Designing a minibinder for an HxlR-type helix-turn-helix protein

The target is an HTH hxlR-type domain-containing protein, and the sequence used here may be just one domain of it. The binder is a helical protein of 70 residues.

Target sequence: MQTDVNKERICPVAKTLSLIGGKWKGLLIYRLIDGKKRFNELQRMNPRISHRSLTLQLRELEASGLIKRTVYPVIPPKVEYELTELGQSMKPIIIAMYQWGRDYQDKESEGTASAKQTR

Starting binder: SEDDDSEEEEFFRFARAMAREFRRRVRRNGGSALAVASSGVEGLAAALAAKIVSDETGEPDDFVDLLLAQ

This is the structural model for those sequences.
């Protein structure tokens, strides 16, 4: 009987939350699903993240193996970020969250708006 | 720009809706956050949304903490 070393691998839930949890990481992965982007593109798409926080988030995503950073040898230097294969494997989870949140909110908006009128 | 604000705000609004759904499912599932989060891609997505909201607000989420301790 295989008793287990499954503690390090077995919590795919905990691992997933650690890798892409946090305020910004899921959104950044979401922004990269359709292709590589430069830093300023990501900043513009997410105006509330500070420059410093975006730098940190991208560094952490790179360190976790979820994105790669490519520096092109041109003048001025061009830097792009894109999902790795591991990063792409997170896509179903991010899409599901976005899709479900949108669908669920639509139902709530119709009901809740009526209830708020009694003030 | 208003368009940029709108998409970022939508993401967090959707995450907040999913986080509420996560907690509702956990209560219906006898309080088992792990059972809900392990039920498939949708359950994991709901758990992720709860983590995102907890980090956005700075408010601890006991169910998320239990999942992370696994």

The site is mostly helical. It takes in the target's stretch from C11 to R31, a loop around R48, and the helix running from P92 to E108. The binder meets it mainly with its first and third helices. All structures and outcomes here are computed, so they are a model's scored predictions of binding and not measurements.

Each design mutates the template, meaning the best binder so far, and is compared with it. Mutations always refer to binder residues.

Problem. How does the starting binder respond to R13M+A45W?

Solution. The predicted loss is large, and the model cannot place the binder reliably. In the template, R13 on the first helix hydrogen-bonds to target Q105, while A45 on the third sits against target I93, A96 and M97. Methionine gives up the hydrogen bond and tryptophan may be too bulky, but the pair cannot show which matters more.

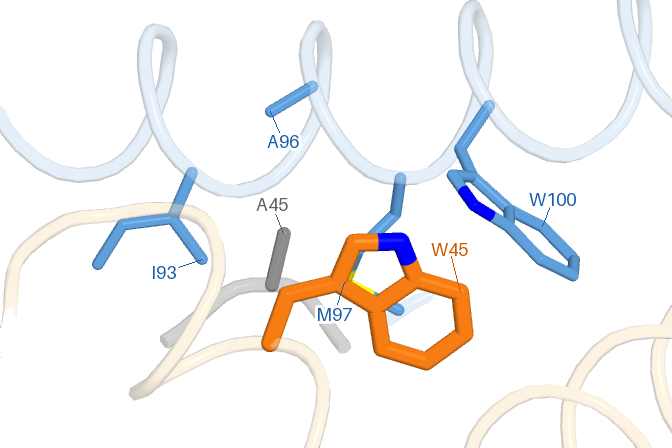
A45W near target I93, A96, M97 and W100, with the old side chain gray, the new one orange and target residues blue. In every panel, a dashed line is a polar contact in that particular model; the text follows the consensus of the predictions, so the two can differ.

Problem. What happens with A49M?

Solution. This design is far inferior by the score. A49, a turn further along the third helix, rests on target M97, and with methionine there no dependable complex emerges. The space probably cannot take a long side chain, even a hydrophobic one.

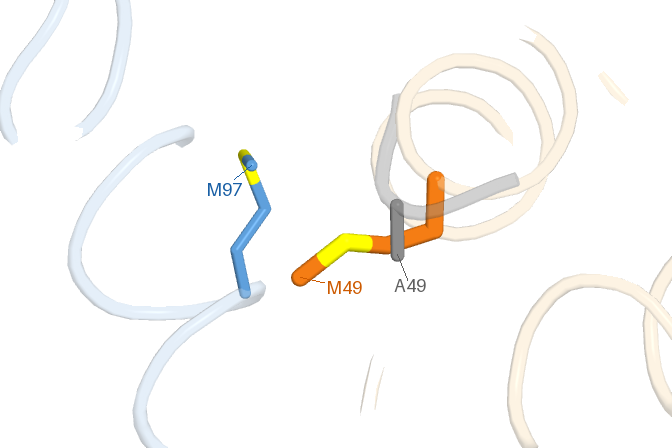
A49M beside target M97.

Problem. What is the effect of F14E?

Solution. The predicted effect is strongly negative, leaving the binding position uncertain. F14, on the first helix, lies across target Y98, G101, R102 and Q105. Glycine leaves an open patch on a helix that a flat ring can cover, which a charged, flexible glutamate is unlikely to do.

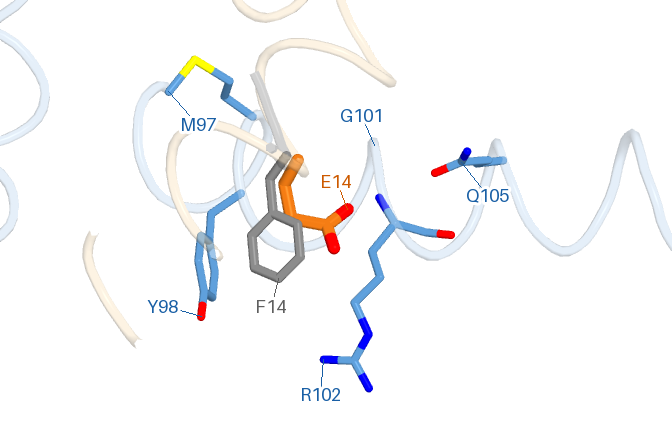
F14E with target M97, Y98, G101, R102 and Q105.

Problem. How does E21T compare with the template?

Solution. It brings a large predicted loss. E21, on the first helix, only grazes target Y104, yet the threonine design has no trustworthy placement. So light a contact does not explain the result, though threonine's branched side chain may suit the helix poorly.

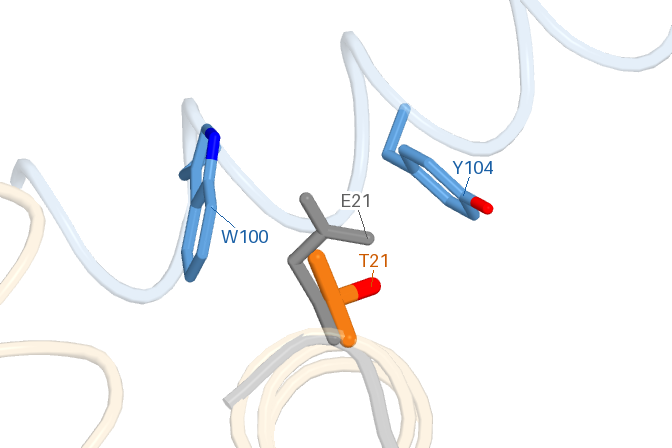
E21T near target W100 and Y104.

Problem. Does E56Q change the prediction?

Solution. Yes, the design is inferior by the score. Position 56, on the third helix, touches target K23 as either glutamate or glutamine. The mutation removes a negative charge beside a lysine, but the template shows no salt bridge there, so the contacts leave the cause open.

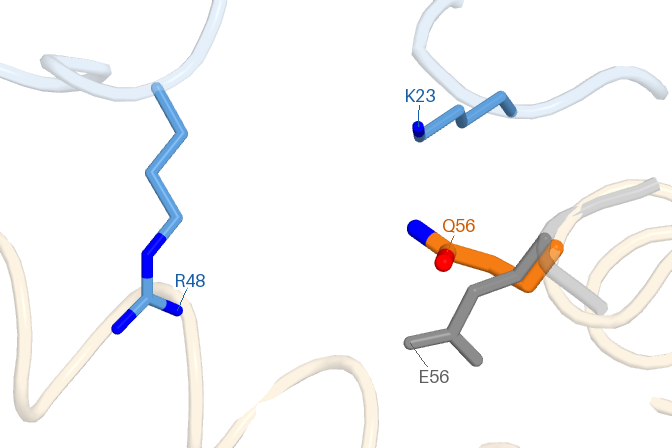
E56Q with target K23 and R48.

Problem. What follows from E10R?

Solution. A predicted gain follows, and this design becomes the template. E10, on the first helix, hydrogen-bonds to target Y98, whereas arginine just brushes that ring. The hydrogen bond is evidently dispensable, and no new contact explains the gain. One possibility is that arginine eases repulsion in a very acidic stretch of the binder.

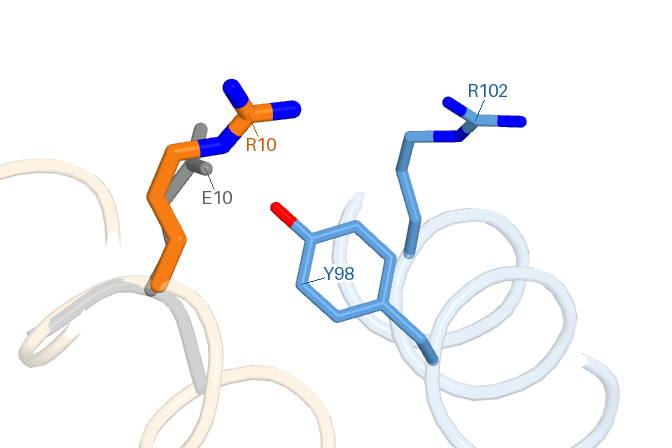
E10R near target Y98 and R102.

Problem. How does L67M fare?

Solution. The score ranks it far below the template. L67, on the fourth helix, contacts target V13 and L17. Methionine keeps V13 but loses L17, and a new contact between binder L68 and target A14 does not make up for it. Leucine's compact, branched shape seems to fit this hydrophobic patch better.

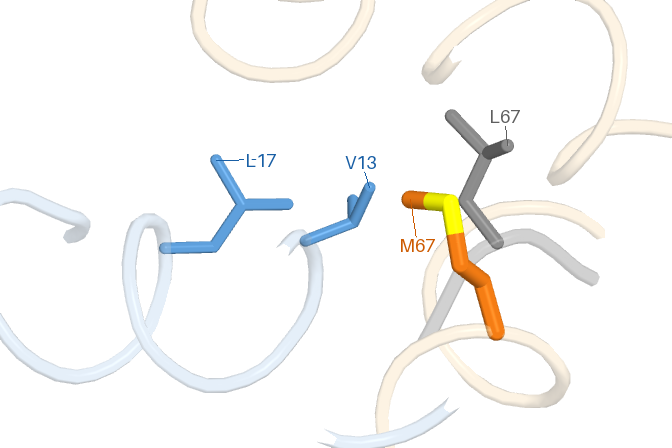
L67M with target V13 and L17.

Problem. What does F14Y do?

Solution. The predicted effect is positive, so Y14 joins R10 in the template. Tyrosine still covers target Y98, G101 and R102, though Q105 drops out of contact in this model, and binder E7 now leans on target Y98. Unlike glutamate, tyrosine preserves the flat ring. Its hydroxyl may suit the polar surroundings, although it shows no hydrogen bond to the target.

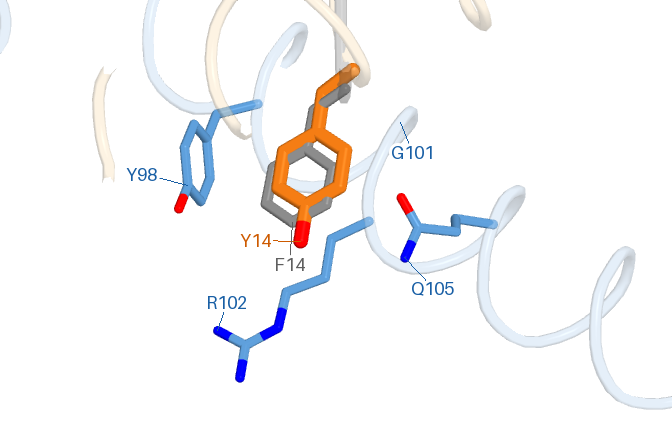
F14Y with target Y98, G101, R102 and Q105.

Problem. What comes of E21R+E56F?

Solution. The pair is inferior by the score. Position 21 trades its contact with target W100 in the current template for one with Y104, and F56 reaches target W24 as well as K23. Elsewhere, binder M18 meets target G101, binder L48 meets target I93, and binder R20 forms a salt bridge with target E108. Added contacts thus need not improve a prediction, and neither mutation can be singled out for the loss.

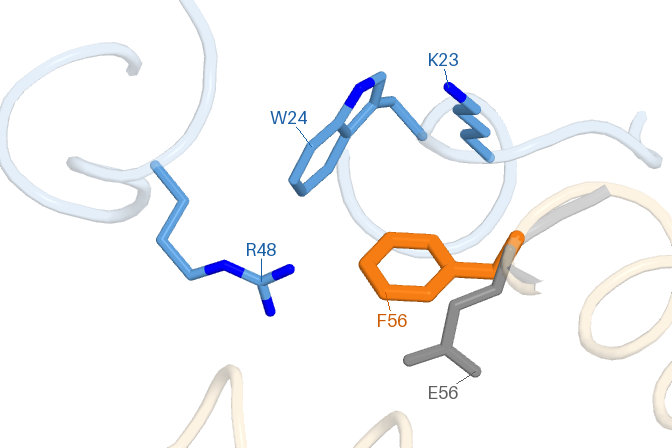
E56F with target K23, W24 and R48.

Problem. How does the template respond to L48N?

Solution. There is a large predicted loss. Asparagine still touches target L17 and I20 from the third helix, as leucine does, but it presses a polar amide against hydrocarbon, which is probably costly. Other contacts also disappear: the hydrogen bonds from binder E7 to target Y98 and from binder D55 to the backbone of target G22, and the contact of binder E21 with target W100.

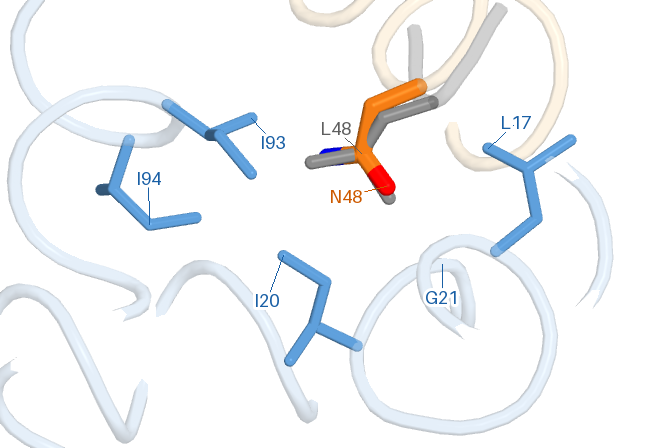
L48N among target L17, I20, G21, I93 and I94.

Problem. What is the effect of A45V?

Solution. The predicted effect is strongly negative. Valine keeps alanine's contacts with target A96 and M97, but the first helix changes partners. Binder E7 leaves target Y98 for a salt bridge with R31, and binder F11 loses target Y30, while binder M18 and R20 pick up target G101 and E108. Even a little extra bulk at 45 appears to disturb how the binder sits, which also fits the tryptophan design.

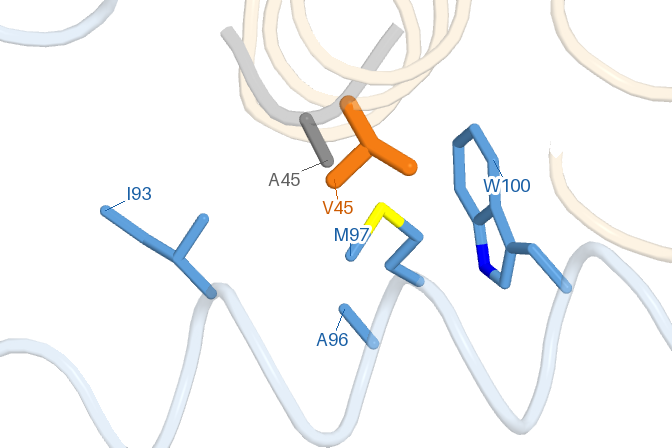
A45V with target I93, A96, M97 and W100.

Problem. What happens with L34F+L48G?

Solution. The design is far inferior by the score, and the model finds no convincing way to dock it. In the template, L34 on the second helix touches target V13, and L48 contacts target L17 and I20. Glycine removes that hydrophobic side chain and can weaken a helix. This agrees with the asparagine result, but phenylalanine at 34 may contribute too.

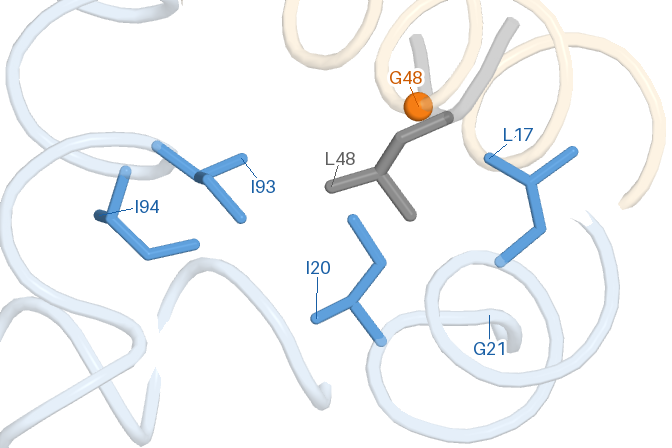
L48G among target L17, I20, G21, I93 and I94.

Problem. How does L67F compare with the template?

Solution. The predicted loss is large, with no reliable complex. The leucine that rests on target V13 and L17 gives way to a wider, rigid ring. Since methionine also fares badly, this spot seems to need a particular shape as well as hydrophobicity.

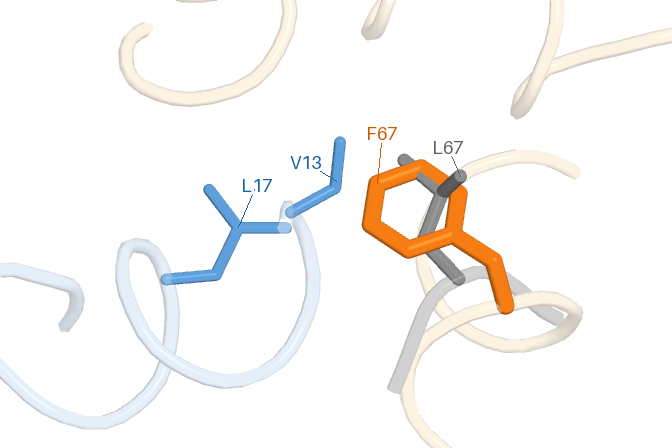
L67F, laid onto the earlier design's pose, beside target V13 and L17.

Problem. What does A49G do?

Solution. It falls far below the template by the score. Without alanine's methyl group, position 49 hardly reaches target M97. Binder R13 loses its hydrogen bond to target Q105, and binder E21 and L44 part from target W100 and T16, although binder A17, M18 and R20 gain contacts. With methionine apparently too large and glycine too small or too flexible, alanine looks well matched here.

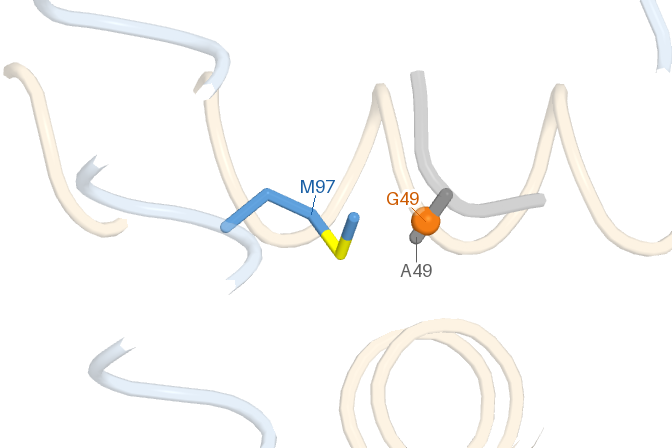
A49G beside target M97.

Problem. What comes of A17L+E56A?

Solution. The pair is superior by the score, and both mutations enter the template. On the first helix, A17 touches target Y104, and the longer leucine reaches Q105 as well. A56 keeps the contact with target K23. Leucine's extra coverage is a plausible reason, but neither mutation is tested alone, so the credit stays with the pair. The result does show that a favorable design can do without a negative charge at 56.

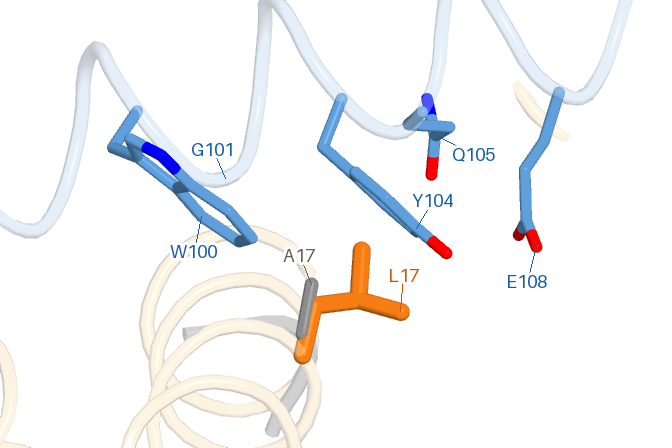
A17L with target W100, G101, Y104, Q105 and E108.

Problem. How does A45K fare?

Solution. A large predicted loss results, and the binder's placement becomes uncertain. Lysine brings length and charge to the spot where alanine nestles against target A96 and M97. All the replacements tried here are larger than alanine and all those designs fare badly, which points to a lack of room.

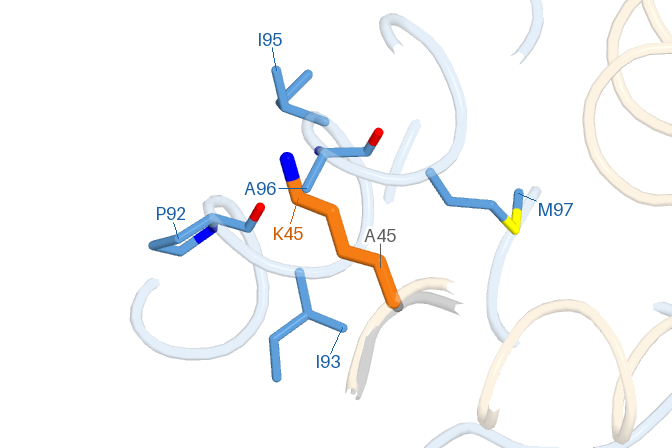
A45K, laid onto the earlier design's pose, near target P92, I93, I95, A96 and M97.

Problem. What is the effect of F11W?

Solution. The predicted effect is about neutral, and the template keeps F11. From the first helix, tryptophan retains phenylalanine's contacts with target G26, L27, Y30 and M97 and adds I94, while binder F12 loses target L27. The pocket seems to accept a larger ring, with the two changes perhaps cancelling.

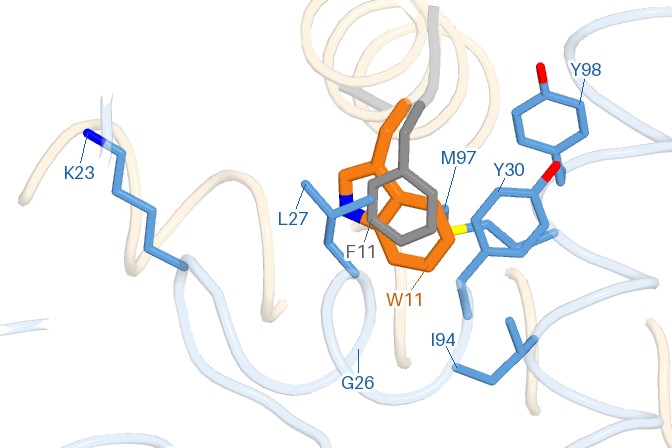
F11W among target K23, G26, L27, Y30, I94, M97 and Y98.

The best design overall carries E10R+F14Y+A17L+E56A. It is far superior to the starting binder by the score, and its interface is predicted with confidence.

Final binder: SEDDDSEEERFFRYARLMAREFRRRVRRNGGSALAVASSGVEGLAAALAAKIVSDATGEPDDFVDLLLAQ

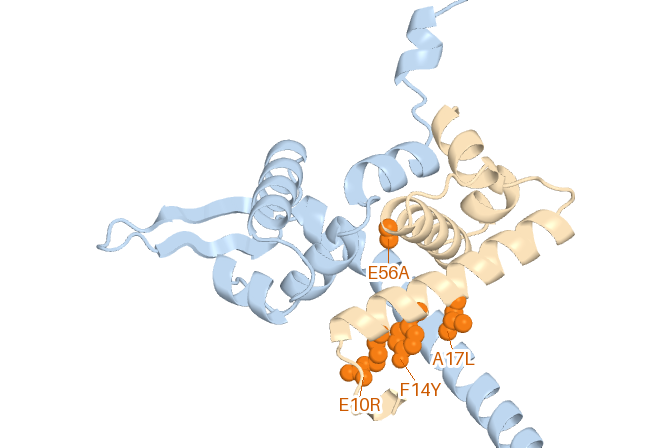
The final complex, with the target pale blue, the binder pale orange and the side chains that differ from the start as orange spheres.

The predictions favor a binder that fits closely around target M97 and covers the hydrophobic patch at target V13, L17 and I20. On the third and fourth helices, that means alanine at 45 and 49 and leucine at 48 and 67. On the first helix, they favor aromatic rings: phenylalanine or tryptophan at 11, and tyrosine at 14 over target G101. Arginine is preferred to glutamate at 10, and leucine at 17 is favored together with alanine at 56.

In the final model, binder E7, E9, R13, R20, E42 and D55 add polar links to target Y30 and Y98, R48, Q105, E108, W100 and the G22 backbone, respectively, though none is tested alone. The predictions argue against added bulk at 45 or 49, glycine at 49, a polar residue at 48, glutamate at 14, and methionine or phenylalanine at 67. They also favor keeping glutamate at 21, although its contacts do not reveal why.